User: The target is a DUF4143 domain-containing protein from Pseudomonadota: MEVDFVLESTDRQLIGIEVKAAATVTHDDFRGLKKLQTLTGKRFVSGIVLHDGDQALPFGEGLWAVPFAML
The starting antibody Fv is: VH: EVQLVQSGAEVKKPGESLKISCKGSGYTENVYFIGWVRQMPGKGLEWMGVILVVDSATRYSPSFQGQVTISADKSISTAYLQWSSLKASDTAMYYCARRDLKFTKGNLYLLKVVWGKGTTVTVSS VL: QSVLTQPPSASGTPGQRVTISCSGSSSKIIGYGVYWYQQLPGTAPKLFIYRNNQRASGVPDRFSGSKSGTSASLAISGLRSEDEADYYCAAINSSEGSKVFGTGTKVTVL

In silico complex, binder last:
Amino acid sequence: MEVDFVLESTDRQLIGIEVKAAATVTHDDFRGLKKLQTLTGKRFVSGIVLHDGDQALPFGEGLWAVPFAML
Amino acid sequence: EVQLVQSGAEVKKPGESLKISCKGSGYTENVYFIGWVRQMPGKGLEWMGVILVVDSATRYSPSFQGQVTISADKSISTAYLQWSSLKASDTAMYYCARRDLKFTKGNLYLLKVVWGKGTTVTVSS
Amino acid sequence: QSVLTQPPSASGTPGQRVTISCSGSSSKIIGYGVYWYQQLPGTAPKLFIYRNNQRASGVPDRFSGSKSGTSASLAISGLRSEDEADYYCAAINSSEGSKVFGTGTKVTVL
Repeated sequence: MEVDFVLESTDRQLIGIEVKAAATVTHDDFRGLKKLQTLTGKRFVSGIVLHDGDQALPFGEGLWAVPFAML
Repeated sequence: EVQLVQSGAEVKKPGESLKISCKGSGYTENVYFIGWVRQMPGKGLEWMGVILVVDSATRYSPSFQGQVTISADKSISTAYLQWSSLKASDTAMYYCARRDLKFTKGNLYLLKVVWGKGTTVTVSS
Repeated sequence: QSVLTQPPSASGTPGQRVTISCSGSSSKIIGYGVYWYQQLPGTAPKLFIYRNNQRASGVPDRFSGSKSGTSASLAISGLRSEDEADYYCAAINSSEGSKVFGTGTKVTVL
């Protein structure tokens, strides 16, 4: 399972973060985050793929594409 | 209340190094972006780059790639903009801006952008 | 290289409607959504409009944005003296994951 970074909060909840150097994000880009979600169950809060596009987009339960240039 | 505090004004000579800072206070979120914007005297805004502080993932404008380094120390809620060798053309106001990501069950919220007041950098002989 | 072009200035009297254009050299630049920032003299920019026409929190509804083709527009209805500022459009260059600001427009209230 490859996820670039996993943040664990003090209450043991997990956020996974992937980076993609491209504007187009597909469901396949969430493969590692989906595996993390399956393995960690209710501890998993959210997963994001950081991308070069311009929209924050949902990709299913707790999974999001998030632009780097959100400022 | 939340704030971004930028380091004080700098007067430097060409060839010198410089690292300016942008520190957050009053924040509760652990996942956030810090971006940097340059404004040369009498000119418009220029986007320099951004860092996601939690993992130091970065993006640079092509105009600034290799010209500056954006970094962060998450333990003190601080991002940095750094030059190894300043030029007179680096004379400008430098703003930082912060956007927090708030995660709830199944949802992601992009919180309001907060701007620092700017750091003036003057580079002259 | 992509450029977002704005008129250098615009003016009106109190109560008038002022519009500011923002033109991309290619539809790719502004096709991902246009942002508008207000910069009051001596202050940091503030986001006013995002995703073409969405007002940021606290922005009066007399500010509105629109987009058509390779052009976007900011409109200020009921112009007030406090609206005298520089206004910048911006868009994301998705091939680089970067943001591009427009050339800026100084709005003067006469």
How does it sit?

Model: I mark heavy-chain residues H: and light-chain residues L:, leave target residues unprefixed, and number each chain sequentially. All structures and binding outcomes here are computed, not measured.

The heavy chain covers hydrophobic strands: CDR-H2 lies over Phe5, Leu7, Ile17 and Leu50, while CDR-H3 reaches Ile15, Ile48 and Trp64. H:Arg59 forms a salt bridge with Asp52, the light chain meets Asp54, and both chains surround the target's tail, Phe68 to Leu71.

User: What does H:valine 54 to serine do?

Model: It is predicted to be tolerated, with no real change. Valine touches Phe5 and Leu7, whereas serine keeps only Leu7, so its Phe5 contact seems dispensable. The starting design remains the incumbent, the best so far.

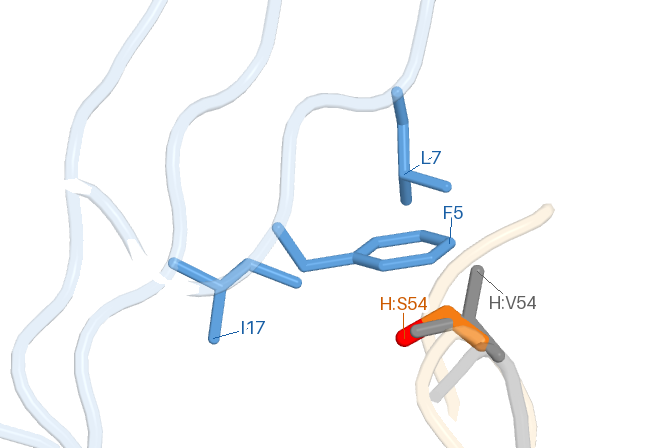
H:valine 54 to serine, with the old side chain gray, the new one orange, and target Phe5, Leu7 and Ile17 blue. Each close-up shows one of several predicted models, with close polar atoms joined by dashes; some don't hold up in repeat predictions, and the text doesn't count them.

User: And H:aspartate 55 to isoleucine?

Model: This variant is predicted to bind far more tightly and becomes the incumbent. Aspartate rests against Phe5; isoleucine contacts Ile17 as well. Replacing a charge with hydrocarbon probably suits this greasy patch, even though neighboring H:Leu52 and H:Val54 give up some packing.

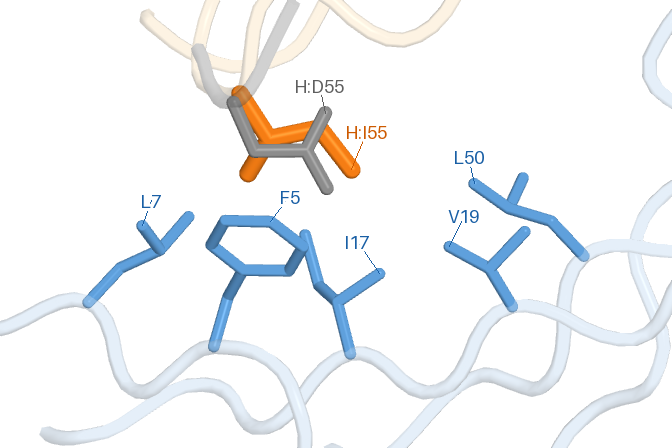
H:aspartate 55 to isoleucine, near Phe5, Leu7 and Ile17.

User: What about H:glycine 35 to glutamine with H:phenylalanine 103 to tyrosine?

Model: The pair is predicted to be severely damaging and is dropped. Glycine only grazes Leu71, while glutamine hydrogen-bonds to the Met70 backbone, and H:Phe33 and H:Val113 lose Leu71. Tyrosine keeps phenylalanine's contacts with Ile15, Ser46 and Ile48. Crowding around the tail or a poorly accommodated hydroxyl could be responsible.

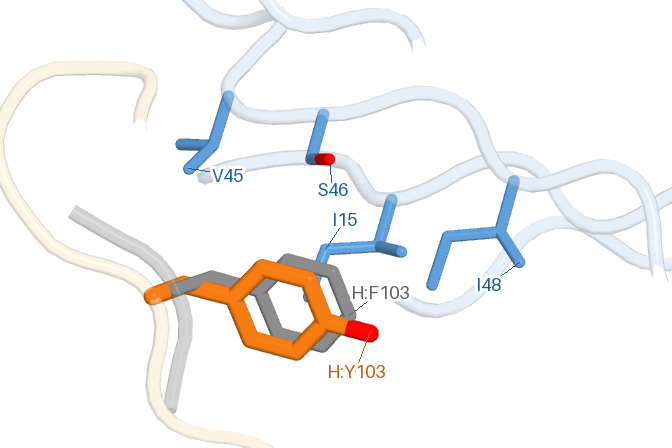
H:phenylalanine 103 to tyrosine, beside Ile15, Ser46 and Ile48.

User: How about H:phenylalanine 33 to leucine plus L:serine 94 to aspartate?

Model: It is inferior by the score, so the incumbent stands. The ring lies against Leu50, Val66, Phe68, Met70 and Leu71, whereas leucine merely skims the tail. Aspartate gains contact with Ala23 but puts negative charge near Asp52. Either swap could contribute.

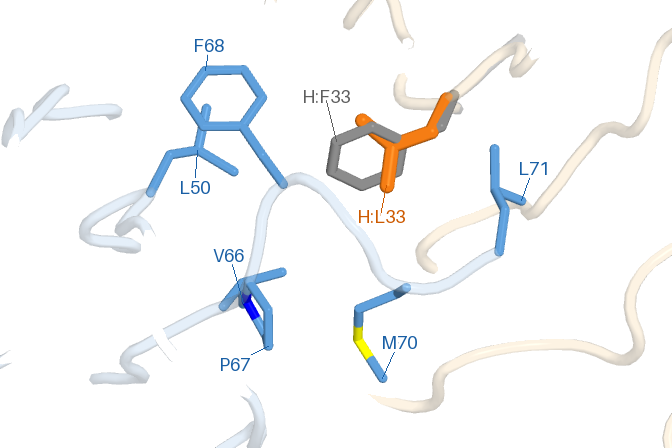
H:phenylalanine 33 to leucine, among Leu50, Val66, Phe68, Met70 and Leu71.

User: What happens with H:lysine 105 to arginine?

Model: Predicted binding is essentially unchanged, and lysine stays. Neither side chain holds a lasting contact with the target in this design.

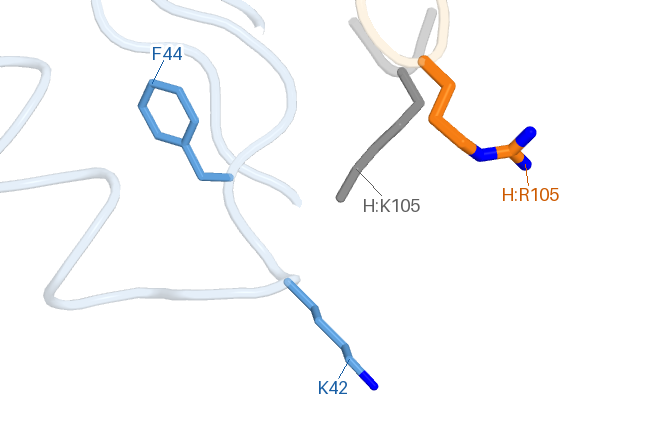
H:lysine 105 to arginine, shown with Lys42 and Phe44.

User: And H:isoleucine 34 to proline with L:tyrosine 35 to phenylalanine?

Model: Together they are predicted to diminish binding, and neither is kept. Their faint contacts, with Leu71 and Asp54 respectively, disappear, and H:Phe33 and H:Arg99 stop packing against Leu71. Proline may distort the backbone beside H:Phe33, though the missing hydroxyl could also matter.

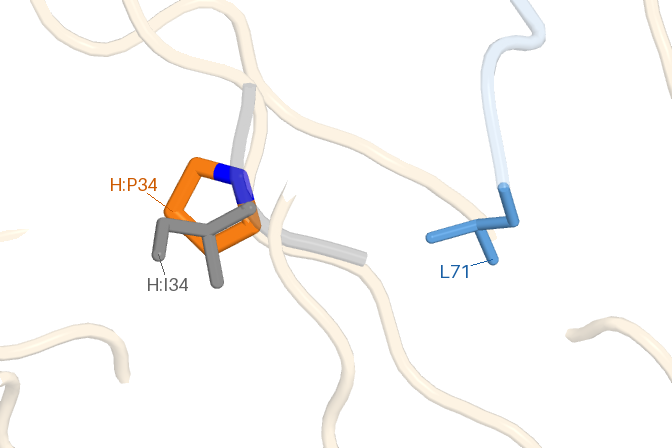
H:isoleucine 34 to proline, shown with Leu71.

User: What about H:asparagine 107 to serine and H:leucine 110 to phenylalanine?

Model: The variant is level by the score, leaving the incumbent in place. Serine, like asparagine, just brushes Ser46 and Trp64. Phenylalanine adds Ala56 and Val66 to leucine's Met70 contact, so broader contact need not improve a prediction.

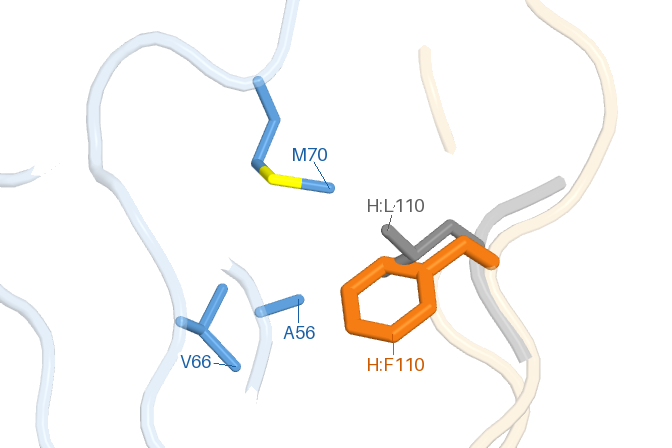
H:leucine 110 to phenylalanine, beside Ala56, Val66 and Met70.

User: How does H:glycine 106 to tyrosine with L:serine 94 to glycine fare?

Model: It is superior by the score and becomes the incumbent. Tyrosine brushes Glu61 and Trp64 where glycine brushed Gly62 and Trp64. L:Gly94 stays marginal near Ala23 and Asp52, while L:Ile92 gains Gly53. These small shifts do not clearly explain the gain.

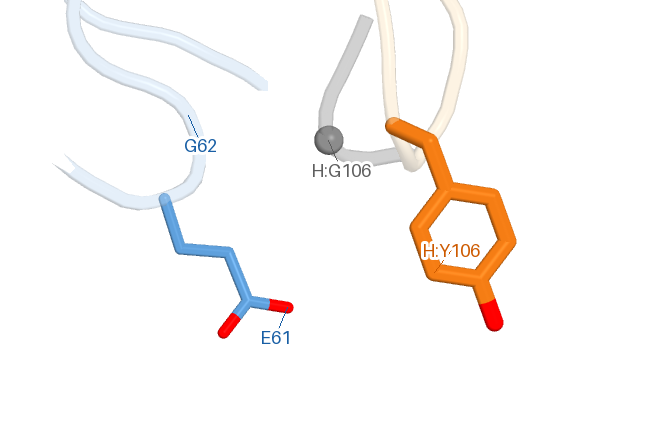
H:glycine 106 to tyrosine, near Glu61 and Gly62.

User: And H:isoleucine 55 to phenylalanine plus H:alanine 97 to valine?

Model: This variant is predicted to bind much more weakly and is discarded. The ring adds Val6 and Leu7 to isoleucine's contacts, and valine presses on Leu71, which alanine hardly reaches. However, H:Leu52 loses Leu50. Extra bulk at either position may disturb the fit.

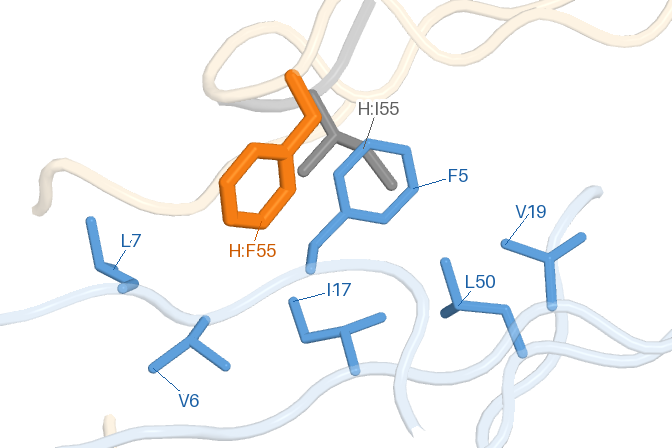
H:isoleucine 55 to phenylalanine, among Phe5, Val6, Leu7 and Ile17.

User: What about H:tyrosine 106 to tryptophan with L:isoleucine 92 to glutamine?

Model: They are predicted to diminish binding, so the incumbent holds. Tryptophan loses the slight touch on Glu61. Glutamine hydrogen-bonds to the backbone of Asp52 and Asp54 but gives up isoleucine's contact with Ala69. The new bonds may not repay the cost of taking a polar group out of water.

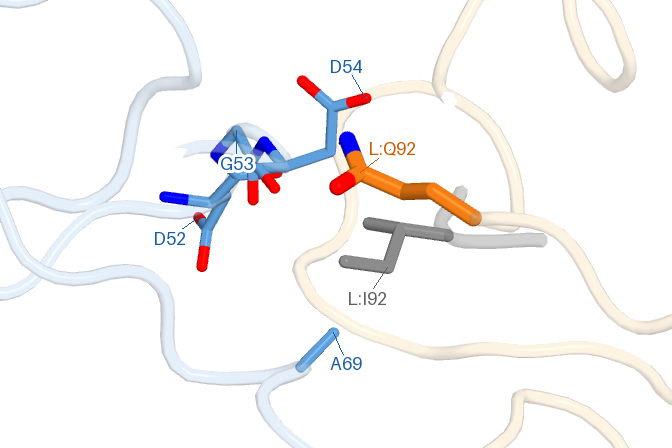
L:isoleucine 92 to glutamine, beside Asp52, Gly53, Asp54 and Ala69.

User: And H:threonine 104 to asparagine with L:lysine 99 to phenylalanine?

Model: The pair is predicted to boost binding, giving a new incumbent. Threonine only grazes Val45, whereas asparagine's backbone hydrogen-bonds to Ser46 and Trp64, and H:Phe103 gains Trp64. L:Phe99 covers Met70 as well as Leu71; it loses lysine's hydrogen bond to the Leu71 backbone, but H:Arg99 now makes one. Better loop seating and a nonpolar partner for the tail may both help.

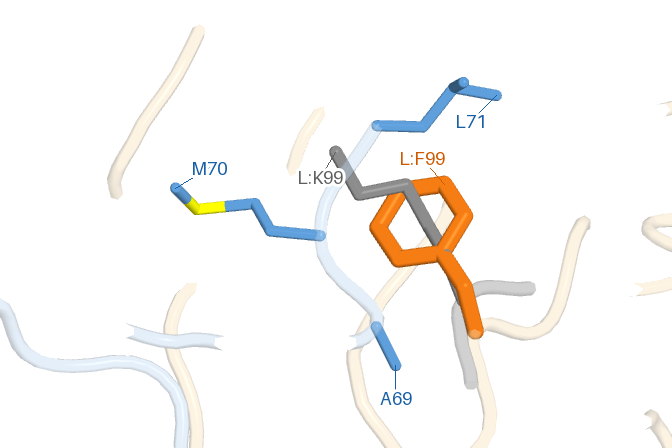
L:lysine 99 to phenylalanine, beside Ala69, Met70 and Leu71.

User: What do H:arginine 59 to glutamine and L:serine 98 to valine do?

Model: They are predicted to be damaging and are left out. Glutamine still lies against Phe68, but the salt bridge with Asp52 becomes a neutral hydrogen bond. Valine, like serine, scarcely reaches Ala69. The lost charge pairing is the likelier cause, though it is not tested alone.

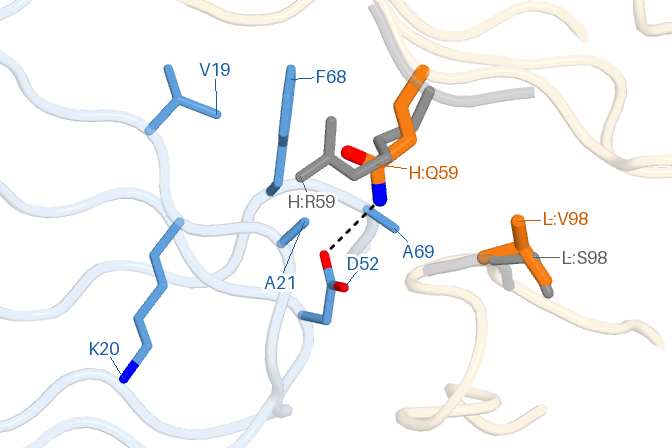
H:arginine 59 to glutamine and L:serine 98 to valine, near Asp52, Phe68 and Ala69.

User: What about H:lysine 105 to arginine in this incumbent?

Model: It is predicted to be tolerated without gain, so lysine remains. By now lysine forms a salt bridge with Glu61 and a backbone hydrogen bond with Gly62. Arginine preserves both and adds bonds to the Phe44 and Val45 backbone. Either positive side chain seems adequate.

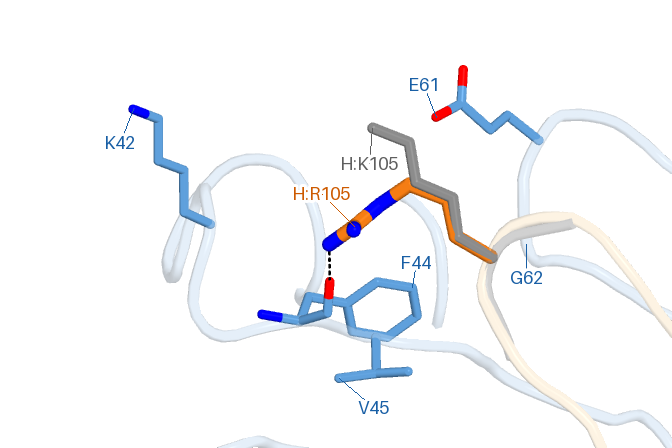
H:lysine 105 to arginine, among Phe44, Val45, Glu61 and Gly62.

User: And H:tyrosine 106 to glutamate plus L:glycine 94 to leucine?

Model: The variant is inferior by the score and is not adopted. Leucine gains contacts with Gly53 and Asp54, but glutamate loses tyrosine's touch on Glu61, and H:Lys105 loses its salt bridge. Repulsion from Glu61 is plausible, although leucine's bulk could also contribute.

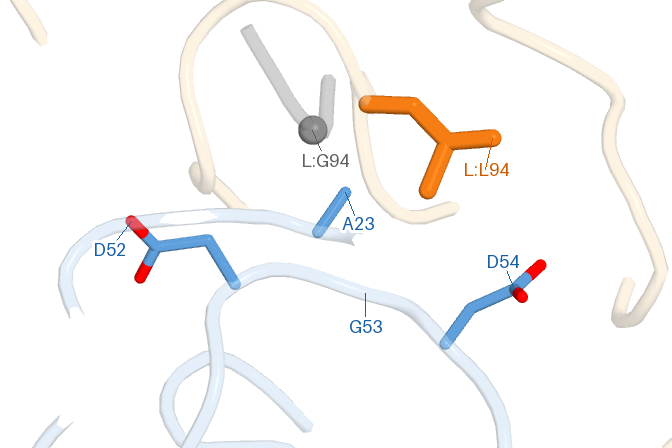
L:glycine 94 to leucine, near Ala23, Asp52, Gly53 and Asp54.

User: How about H:leucine 52 to isoleucine with H:leucine 108 to methionine?

Model: This one is predicted to bind more weakly, and both leucines stay. Isoleucine trades Ile17 for Phe68. Methionine keeps Trp64 but loses Val66, and nearby CDR-H3 contacts with both residues fall away. Side-chain shape seems to matter, since both swaps remain hydrophobic.

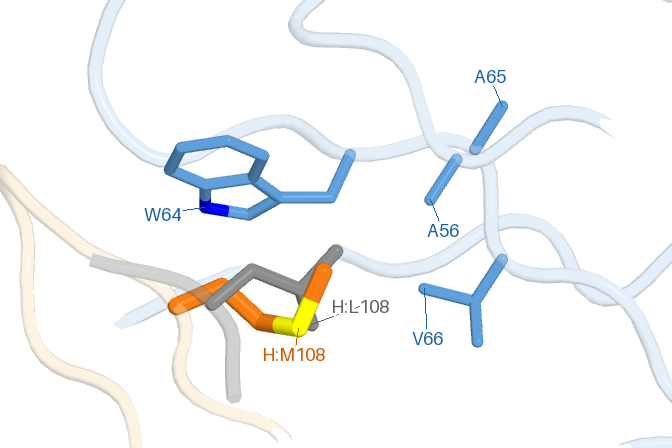
H:leucine 108 to methionine, beside Trp64 and Val66.

User: What about H:phenylalanine 103 to tryptophan and H:leucine 108 to valine?

Model: They are predicted to diminish binding sharply and are dropped. Tryptophan gains Val45 but loses Ile48 and Trp64, and the shorter valine misses Val66. The H:Asn104 bond to Ser46 and the H:Lys105 salt bridge also vanish, suggesting an unseated loop.

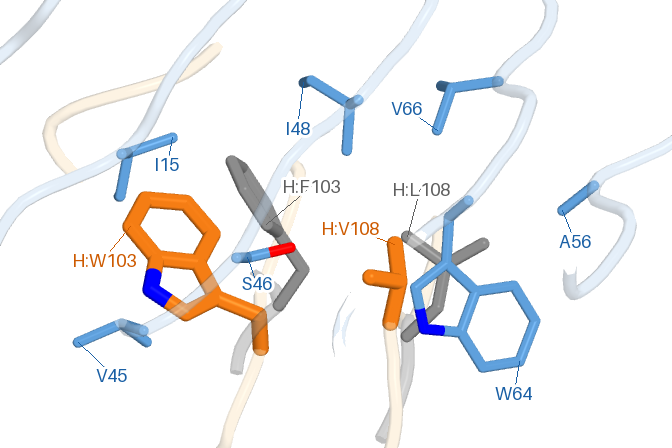
H:phenylalanine 103 to tryptophan and H:leucine 108 to valine, among Ile15, Ile48, Trp64 and Val66.

User: Which design is best overall?

Model: The incumbent carrying H:Ile55, H:Asn104, H:Tyr106, L:Gly94 and L:Phe99 is far superior to the start by the score, with a confidently modelled interface.
Its sequence is: VH: EVQLVQSGAEVKKPGESLKISCKGSGYTENVYFIGWVRQMPGKGLEWMGVILVVISATRYSPSFQGQVTISADKSISTAYLQWSSLKASDTAMYYCARRDLKFNKYNLYLLKVVWGKGTTVTVSS VL: QSVLTQPPSASGTPGQRVTISCSGSSSKIIGYGVYWYQQLPGTAPKLFIYRNNQRASGVPDRFSGSKSGTSASLAISGLRSEDEADYYCAAINGSEGSFVFGTGTKVTVL

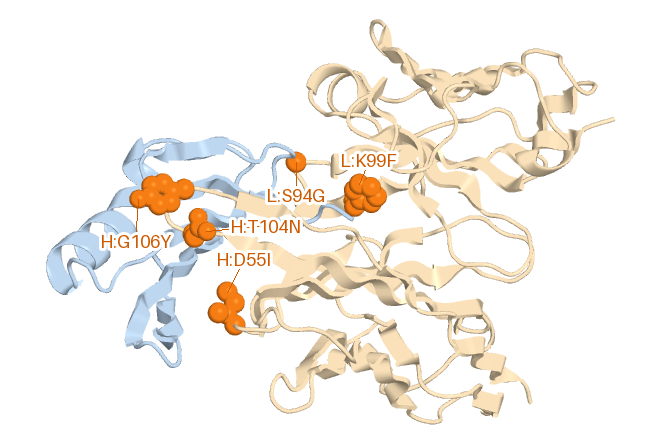
The final complex, with the target pale blue, the binder pale orange, and side chains that differ from the start as orange spheres.

User: What does this target want from a binder?

Model: The predictions favor well-fitted hydrophobic side chains over its strands. The clearest case, isolated by a single swap, is H:Ile55 replacing a charge against Phe5 and Ile17. Paired swaps give less certain support for H:Phe33 and H:Leu52 around Leu50, H:Phe103 at Ile15 and Ile48, H:Leu108 across Trp64 and Val66, and L:Ile92 and L:Phe99 along the tail.

Around that core, they favor positive partners for the acids, with H:Arg59 at Asp52 and lysine or arginine at H:105 beside Glu61, plus backbone hydrogen bonds from H:Asn104.

They argue against larger rings at H:55 or H:103, extra bulk at H:35 or H:97 beside the tail, proline at H:34, and negative charge near Asp52 or Glu61, though each appears only alongside another swap. Added contacts alone are a poor guide, since several variants make them while losing existing ones and are predicted to bind more weakly.